Researcher: The target is an AsnC/Lrp ligand binding domain-containing transcription regulator from an unclassified Duganella, possibly just one domain of it.

Target: MVAEGAVLGFEARIDHAALGLHLQAYIDIKLKSGTNTHEFEEIVKTIPGVLEVALLTGNYDGLLRVACKDQAHLLRLIDTLRDRAGVQDTYSRVILHQTPVHAPLSVTE

Starting binder: HNKGRRLMNKEDKEQFRKHLENAPKDEIPELVGWVFEKYVNKFKLDDILKVAREYYEERGKYEELKAFEEAFEEIKKRLGL

Predicted structure:
Amino acid sequence: MVAEGAVLGFEARIDHAALGLHLQAYIDIKLKSGTNTHEFEEIVKTIPGVLEVALLTGNYDGLLRVACKDQAHLLRLIDTLRDRAGVQDTYSRVILHQTPVHAPLSVTE
Amino acid sequence: HNKGRRLMNKEDKEQFRKHLENAPKDEIPELVGWVFEKYVNKFKLDDILKVAREYYEERGKYEELKAFEEAFEEIKKRLGL
């Protein structure tokens, strides 16, 4: 039973392959000097293929998870990031397999 | 299933139209796959298609509309919706 407020809901996860999106990747990005991070995030939200964006500490400024048709599509998405989102450098890693670990819900505060 | 799906409000439509605008003509099938990933759990399928149809018709992009509708129906059928 789903208790109100403690569980935010349930959604079916769609197999990306059934959607024709056969390749997922993480893309580390480094932004051009002076790029506004809020503007970066707003632009990235408008780019088809981007599933998630995170801003990071360390050598890279952000991490994207993307879903694409194939490697050619991934390349075009990277070009779009450079052309439109203030991205200077990218480092792409194709996701070969991904397994959720733990914990649909936690009652810890 | 349609439980919890809603119609797009003004802000939803603006964001959706930006996704449509940002997709190249020859990537419409990929765009539709993305539309299902991003929108199908939140919004009614008929409304998604209606908004897309309005977008392409207003701009005279009839080839894009045809490609969108074909891919939409194919994925809808593949998912059993």
């Amino acid at each position: 039973m789903v208790a109100e407020g403690a569980v935010l809901g349930f959604e079916a996860r769609i197999d990306h392959a059934a959607l024709g999106l056969h390749l997922q990747a993480y893309i580390d990005i480094k932004l051009k000097s002076g790029t506004n991070t809020h503007e970066f995030e707003e632009i990235v939200k408008t780019i088809p293929g981007v599933l998630e964006v995170a801003l990071l500490t360390g050598n890279y400024d952000g991490l994207l998870r993307v879903a694409c048709k194939d490697q050619a599509h991934l390349l075009r998405l990277i070009d779009t990031l450079r052309d439109r989102a203030g991205v200077q450098d990218t480092y792409s890693r194709v996701i070969l397999h991904q397994t959720p670990v733990h914990a649909p819900l936690s009652v810890t505060e | 299933h349609n439980k919890g799906r809603r119609l797009m409000n003004k802000e939803d439509k603006e964001q959706f139209r930006k996704h449509l605008e940002n997709a190249p003509k020859d990537e419409i099938p990929e765009l539709v796959g993305w539309v299902f990933e991003k929108y199908v759990n939140k919004f009614k399928l008929d409304d998604i298609l209606k908004v897309a149809r309005e977008y392409y018709e207003e701009r005279g992009k009839y080839e894009e509309l045809k490609a969108f509708e074909e891919a939409f129906e194919e994925i809808k059928k593949r998912l059993g919706l």

How does this 81-residue minibinder sit?

Modeller: It has no reliably predicted position on the target. All structures and binding outcomes here are computed, not measured.

Researcher: What does E30Q do, in the binder's second helix?

Modeller: Predicted binding is reduced. The mutation removes a negative charge, but neither version docks convincingly, so contacts offer no explanation. The start remains the working design.

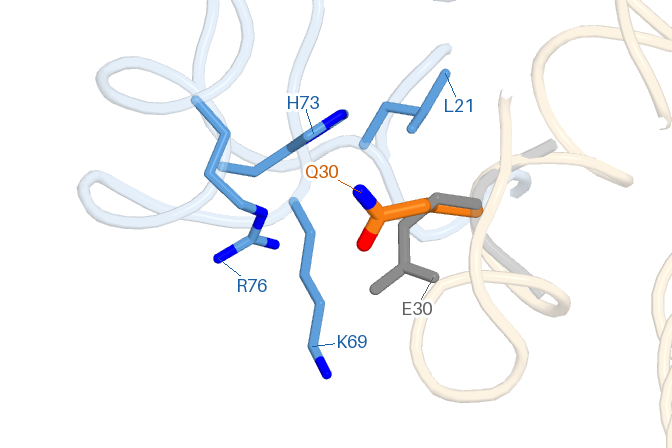
E30Q near target Leu21, Lys69, His73 and Arg76, with the old side chain gray, the new one orange and target residues blue. Only one of the repeated predictions is pictured each time, with dashes for its possible hydrogen bonds; the discussion ignores those that don't recur across predictions.

Researcher: And E37L, along the same helix?

Modeller: It improves predicted binding and becomes the working design. A defined pose appears, with Leu37 against the target's His16, Leu19 and Leu51. This largely nonpolar patch probably suits leucine because burying glutamate's charge is costly.

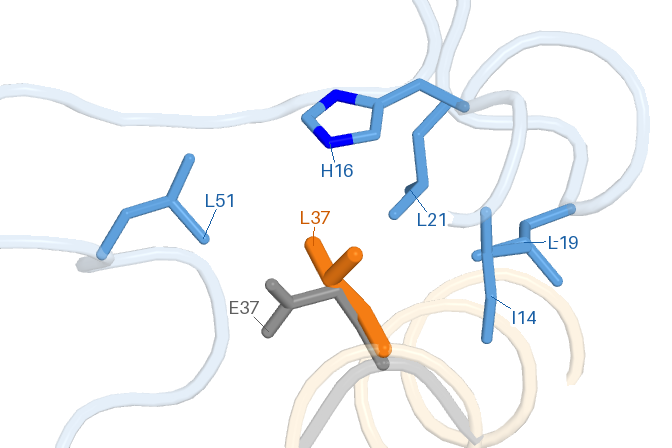
E37L with target Ile14, His16, Leu19, Leu21 and Leu51.

Researcher: What about F36Y with L79V?

Modeller: Predicted binding is essentially unchanged, so neither is kept. Tyr36 rests on target Leu19 as phenylalanine does. In the fourth helix, Leu79 lies against target Ile14, while the shorter valine only grazes Ile14, Ala18 and Leu19.

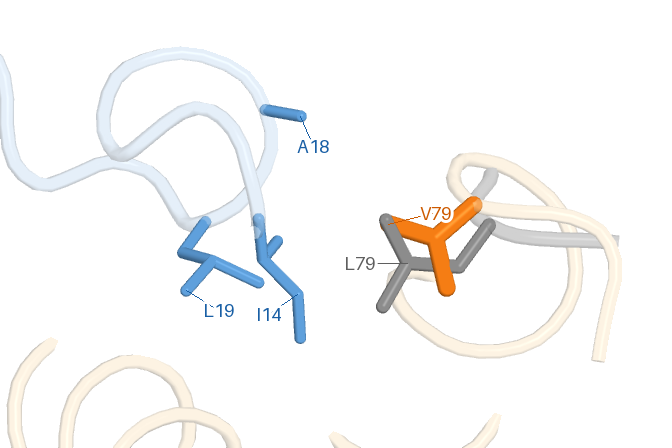
L79V with target Ile14, Ala18 and Leu19.

Researcher: How does E30K fare?

Modeller: Predicted binding is sharply reduced. In the working design, Glu30 contacts target Lys69 and His73, forming a salt bridge with the former. With lysine the pose becomes uncertain, perhaps because positive charges now face each other.

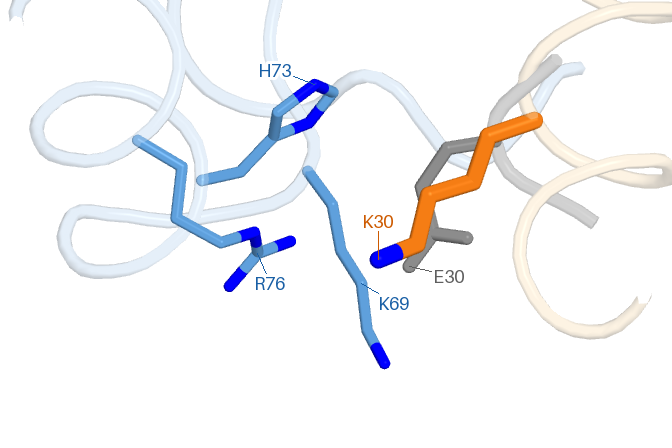
E30K with target Lys69, His73 and Arg76.

Researcher: Suppose we combine L37E and K42N?

Modeller: That greatly reduces predicted binding, and no clear pose survives. Binder Lys42 has no consistent target contact, so the likelier cause is returning a charge to Leu37's nonpolar patch, though the mutations aren't separated.

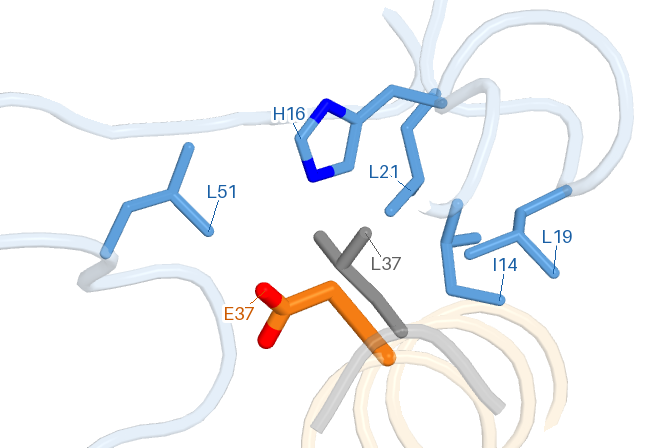
L37E with target Ile14, His16, Leu19, Leu21 and Leu51.

Researcher: And K18L, in the first helix, with L31R?

Modeller: This candidate has reduced predicted binding. Binder Lys18 ordinarily leans on target Thr46, and Leu31 on target Pro48; afterwards the placement is unreliable. Arginine may suit proline's nonpolar ring poorly, but either mutation could be responsible.

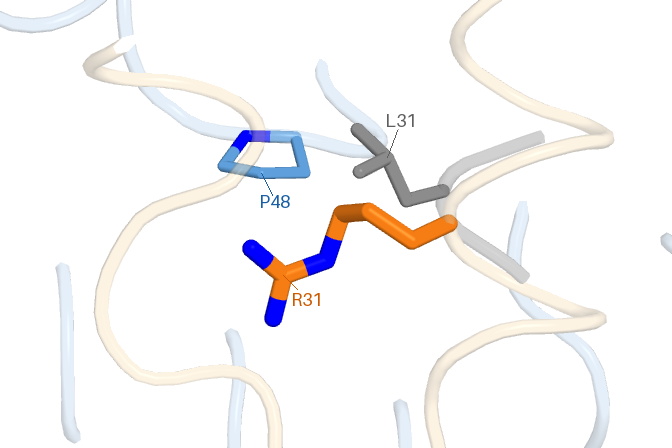
L31R with target Pro48.

Researcher: What happens with A23Q, in the loop between those helices?

Modeller: Predicted binding is reduced, with no dependable pose. Ala23 only brushes target Pro48. Glutamine might crowd that spot, but so faint a contact explains little.

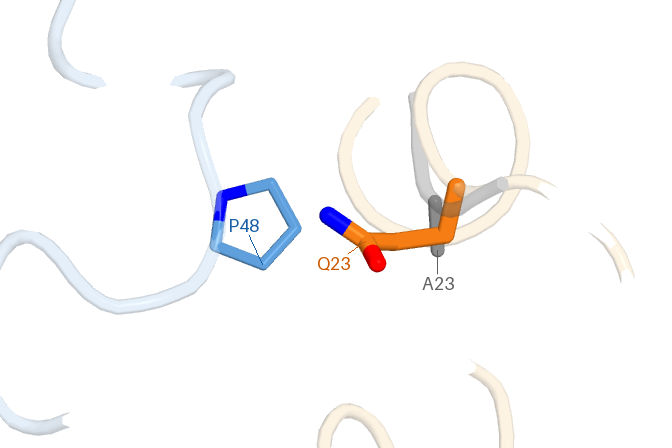
A23Q with target Pro48.

Researcher: How about K18V plus E27N?

Modeller: Together they reduce predicted binding severely, leaving the docking unresolved. Besides Lys18's contact with target Thr46, the pair disturbs Glu27, which hydrogen-bonds to target His73 and forms a salt bridge with Arg76. Neutral asparagine cannot supply that charge pairing, and valine favors helices less than lysine. Both may contribute.

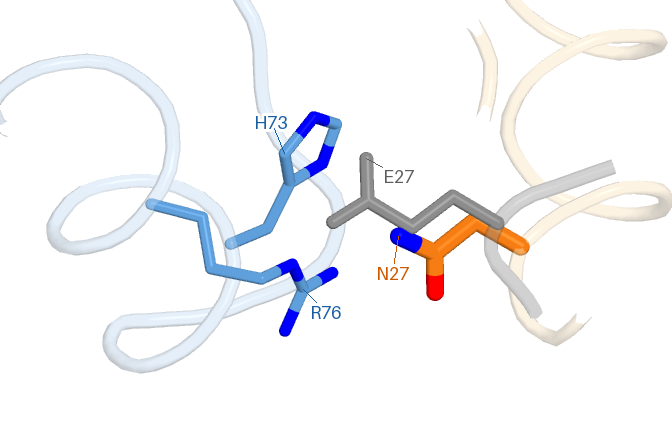
E27N with target His73 and Arg76.

Researcher: And H19K with E30D?

Modeller: Predicted binding is greatly reduced, and the pose is no longer trustworthy. Binder His19 normally hydrogen-bonds to the backbone of target Lys45 and touches Thr46, while Glu30 pairs with target Lys69. Two polar contacts change at once, so this candidate cannot tell us which matters.

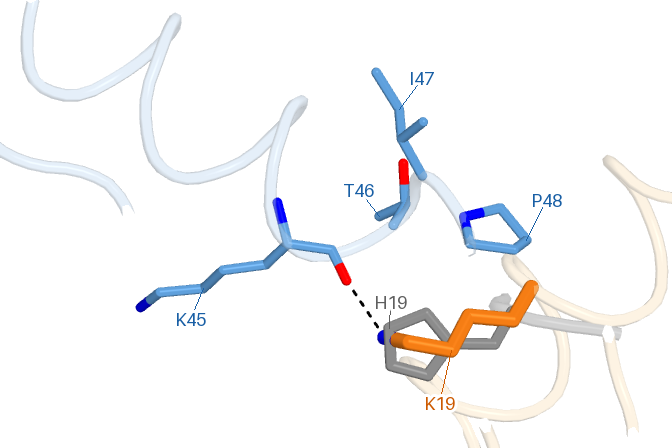
H19K with target Lys45, Thr46, Ile47 and Pro48.

Researcher: What does L37S do?

Modeller: It causes a large reduction in predicted binding, with no settled pose. Serine is presumably too small and polar to cover target His16, Leu19 and Leu51 as leucine does. Merely avoiding a charge here seems insufficient.

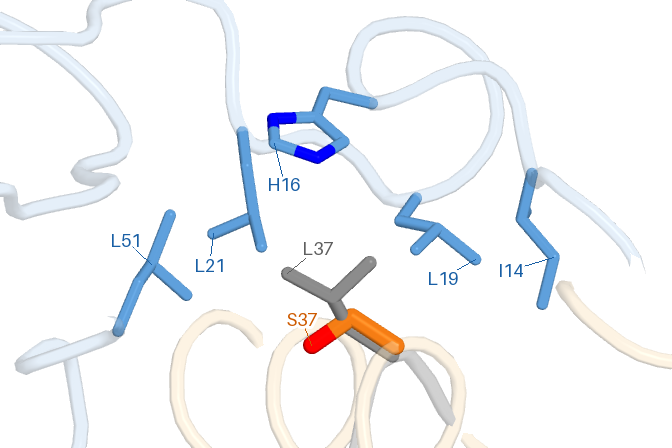
L37S, laid onto the earlier design's pose, with target Ile14, His16, Leu19, Leu21 and Leu51.

Researcher: And E30D alone?

Modeller: Predicted binding is again much reduced, and the docking is uncertain. Aspartate keeps the charge, but is shorter and less comfortable in a helix, which may compromise the fit against target Lys69 and His73. This mutation could account for the earlier loss alongside H19K.

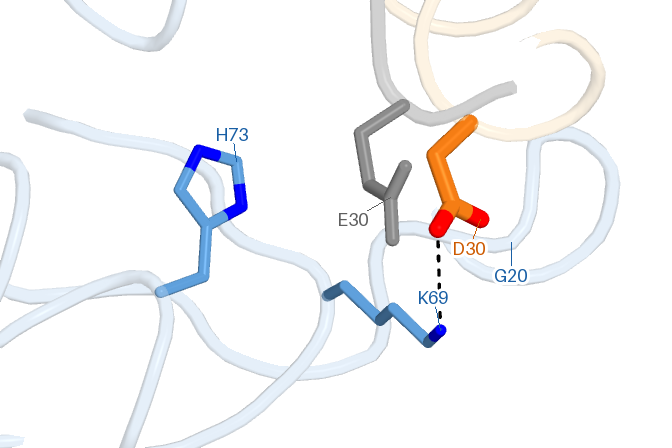
E30D with target Gly20, Lys69 and His73.

Researcher: What about H19Q?

Modeller: Predicted binding is improved, and we carry it forward. Like histidine, glutamine hydrogen-bonds to the target's Lys45 backbone and touches Thr46. Elsewhere, binder Trp34 gains a hydrogen bond to the backbone of target Val50. The flexible glutamine may let the binder settle more snugly.

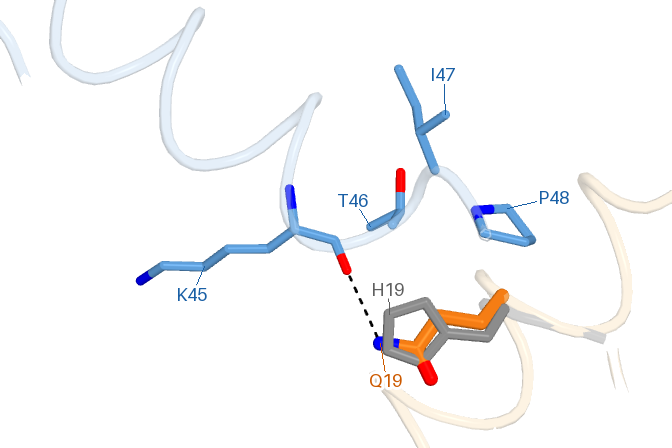
H19Q with target Lys45, Thr46, Ile47 and Pro48.

Researcher: How does L37I do with N41K?

Modeller: The pair reduces predicted binding. Ile37 meets the same target residues as leucine. Lys41 keeps Asn41's hydrogen bond to the target's Ala12 backbone and its contact with Glu11, but loses the packing against Ala12. Binder Glu30 also reaches target Leu21. These modest shifts don't identify a cause.

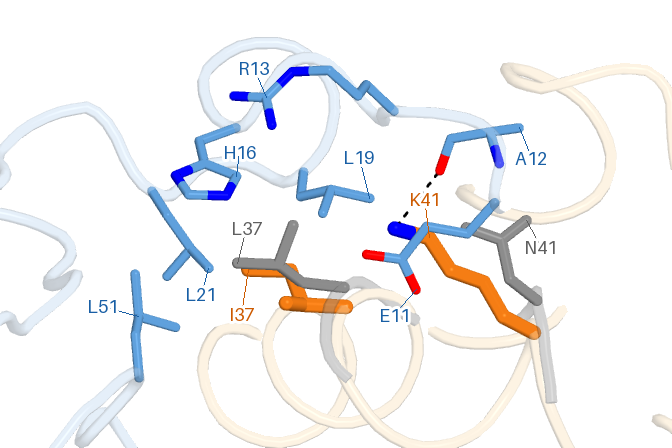
L37I and N41K with target Glu11, Ala12, Arg13, His16, Leu19, Leu21 and Leu51.

Researcher: And Q15L with E27D?

Modeller: Predicted binding is improved, and both join the working design. In the first helix, Gln15 hardly reaches target Lys45, whereas leucine nestles against Lys45 and Thr46, plausibly using their nonpolar carbons. Asp27 retains the salt bridge to target Arg76 without glutamate's packing there. Binder Asn41 loses its hydrogen bond to target Ala12. The gain cannot be assigned to either mutation alone.

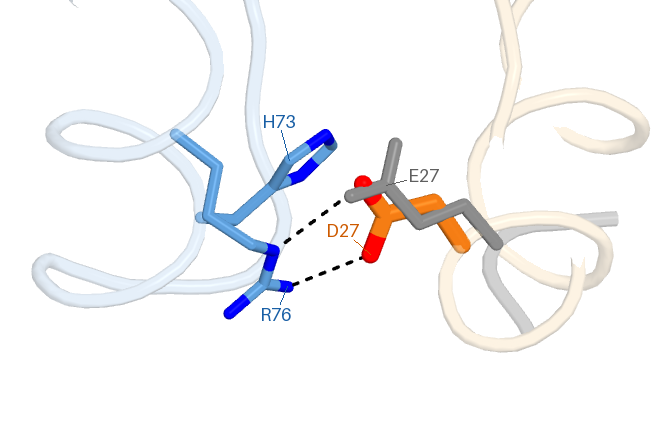
E27D with target His73 and Arg76.

Researcher: What about E30H with L37I?

Modeller: This candidate shows reduced predicted binding. Glu30 by now lies against target Leu21, Lys69 and His73; histidine keeps only the latter two. Ile37, like leucine, touches target His16 and Leu19, and binder Leu79 gains contact with Ile14. Isoleucine's branching might fit less well, but it never appears alone.

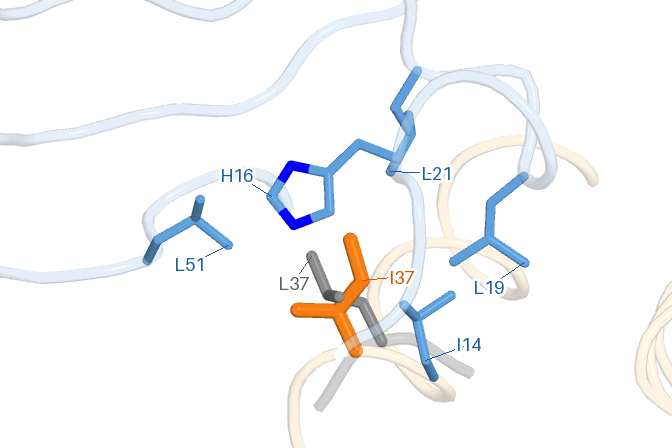
L37I with target Ile14, His16, Leu19, Leu21 and Leu51.

Researcher: And E30P with N41E?

Modeller: They improve predicted binding, and both are kept. Pro30 sits against target Lys69 and His73, giving up Leu21, so position 30 evidently need not be charged. Proline can be tolerated near a helix's start and may stiffen it. Glu41 presses on target Ala12, where asparagine only skims Glu11 and Ala12, and binder Asp27 gains contact with target His73. The mutations' separate contributions are unknown.

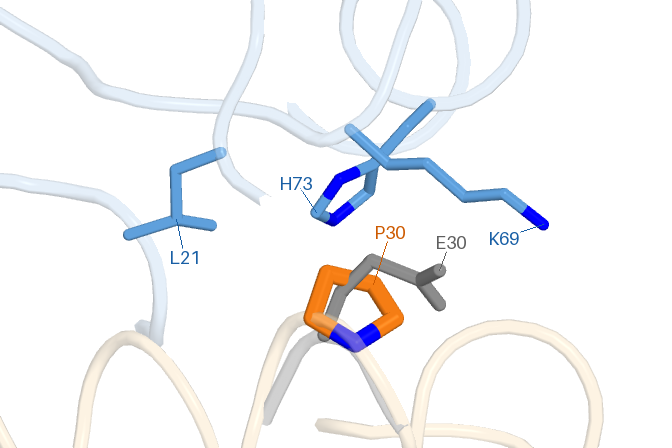
E30P with target Leu21, Lys69 and His73.

Researcher: Which design is best overall?

Modeller: That one, carrying Q15L, H19Q, E27D, E30P, E37L and N41E. Its predicted binding is greatly improved over the start, and its interface is confidently modelled.

Final binder: HNKGRRLMNKEDKELFRKQLENAPKDDIPPLVGWVFLKYVEKFKLDDILKVAREYYEERGKYEELKAFEEAFEEIKKRLGL

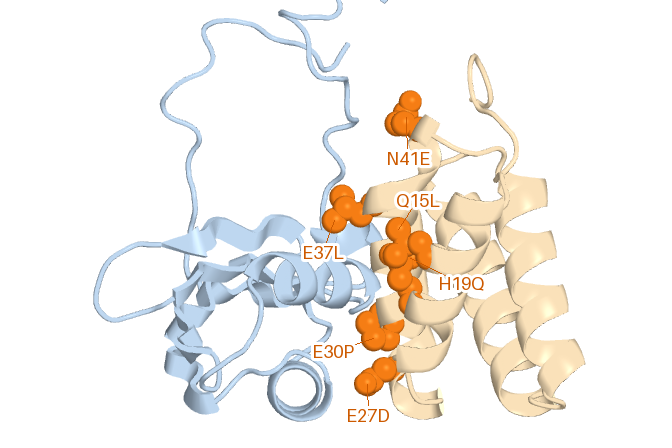
The final complex, with the target pale blue, the binder pale orange and side chains that differ from the start as orange spheres.

Researcher: So what does this target want from a binder?

Modeller: The predictions favor a nonpolar core with polar contacts around it. The clearest preference is binder Leu37, against target His16 and Leu19. Binder Leu31 and Trp34 cover target Pro48, with Trp34 also meeting Gly49 and hydrogen-bonding to the Val50 backbone. Binder Ile75 adds contact with target Leu19.

Around target Lys45 and Thr46, the favored design places nonpolar Leu15, long-chained Lys18 and the hydrogen-bonding amide of Gln19. It has an acid at position 27 for target Arg76, compact Pro30 against Lys69 and His73, and Glu41 against Ala12. Binder Asn22 hydrogen-bonds to target Thr46 and Arg84, and binder Arg78 to the Ala18 backbone, although no candidate varies these two, Trp34 or Ile75.

The predictions disfavor glutamate or serine at binder position 37, lysine, aspartate or glutamine at 30, and glutamine at 23. Isoleucine at 37, arginine at 31 and losing the acid at 27 also warrant caution, though that evidence comes only from paired mutations.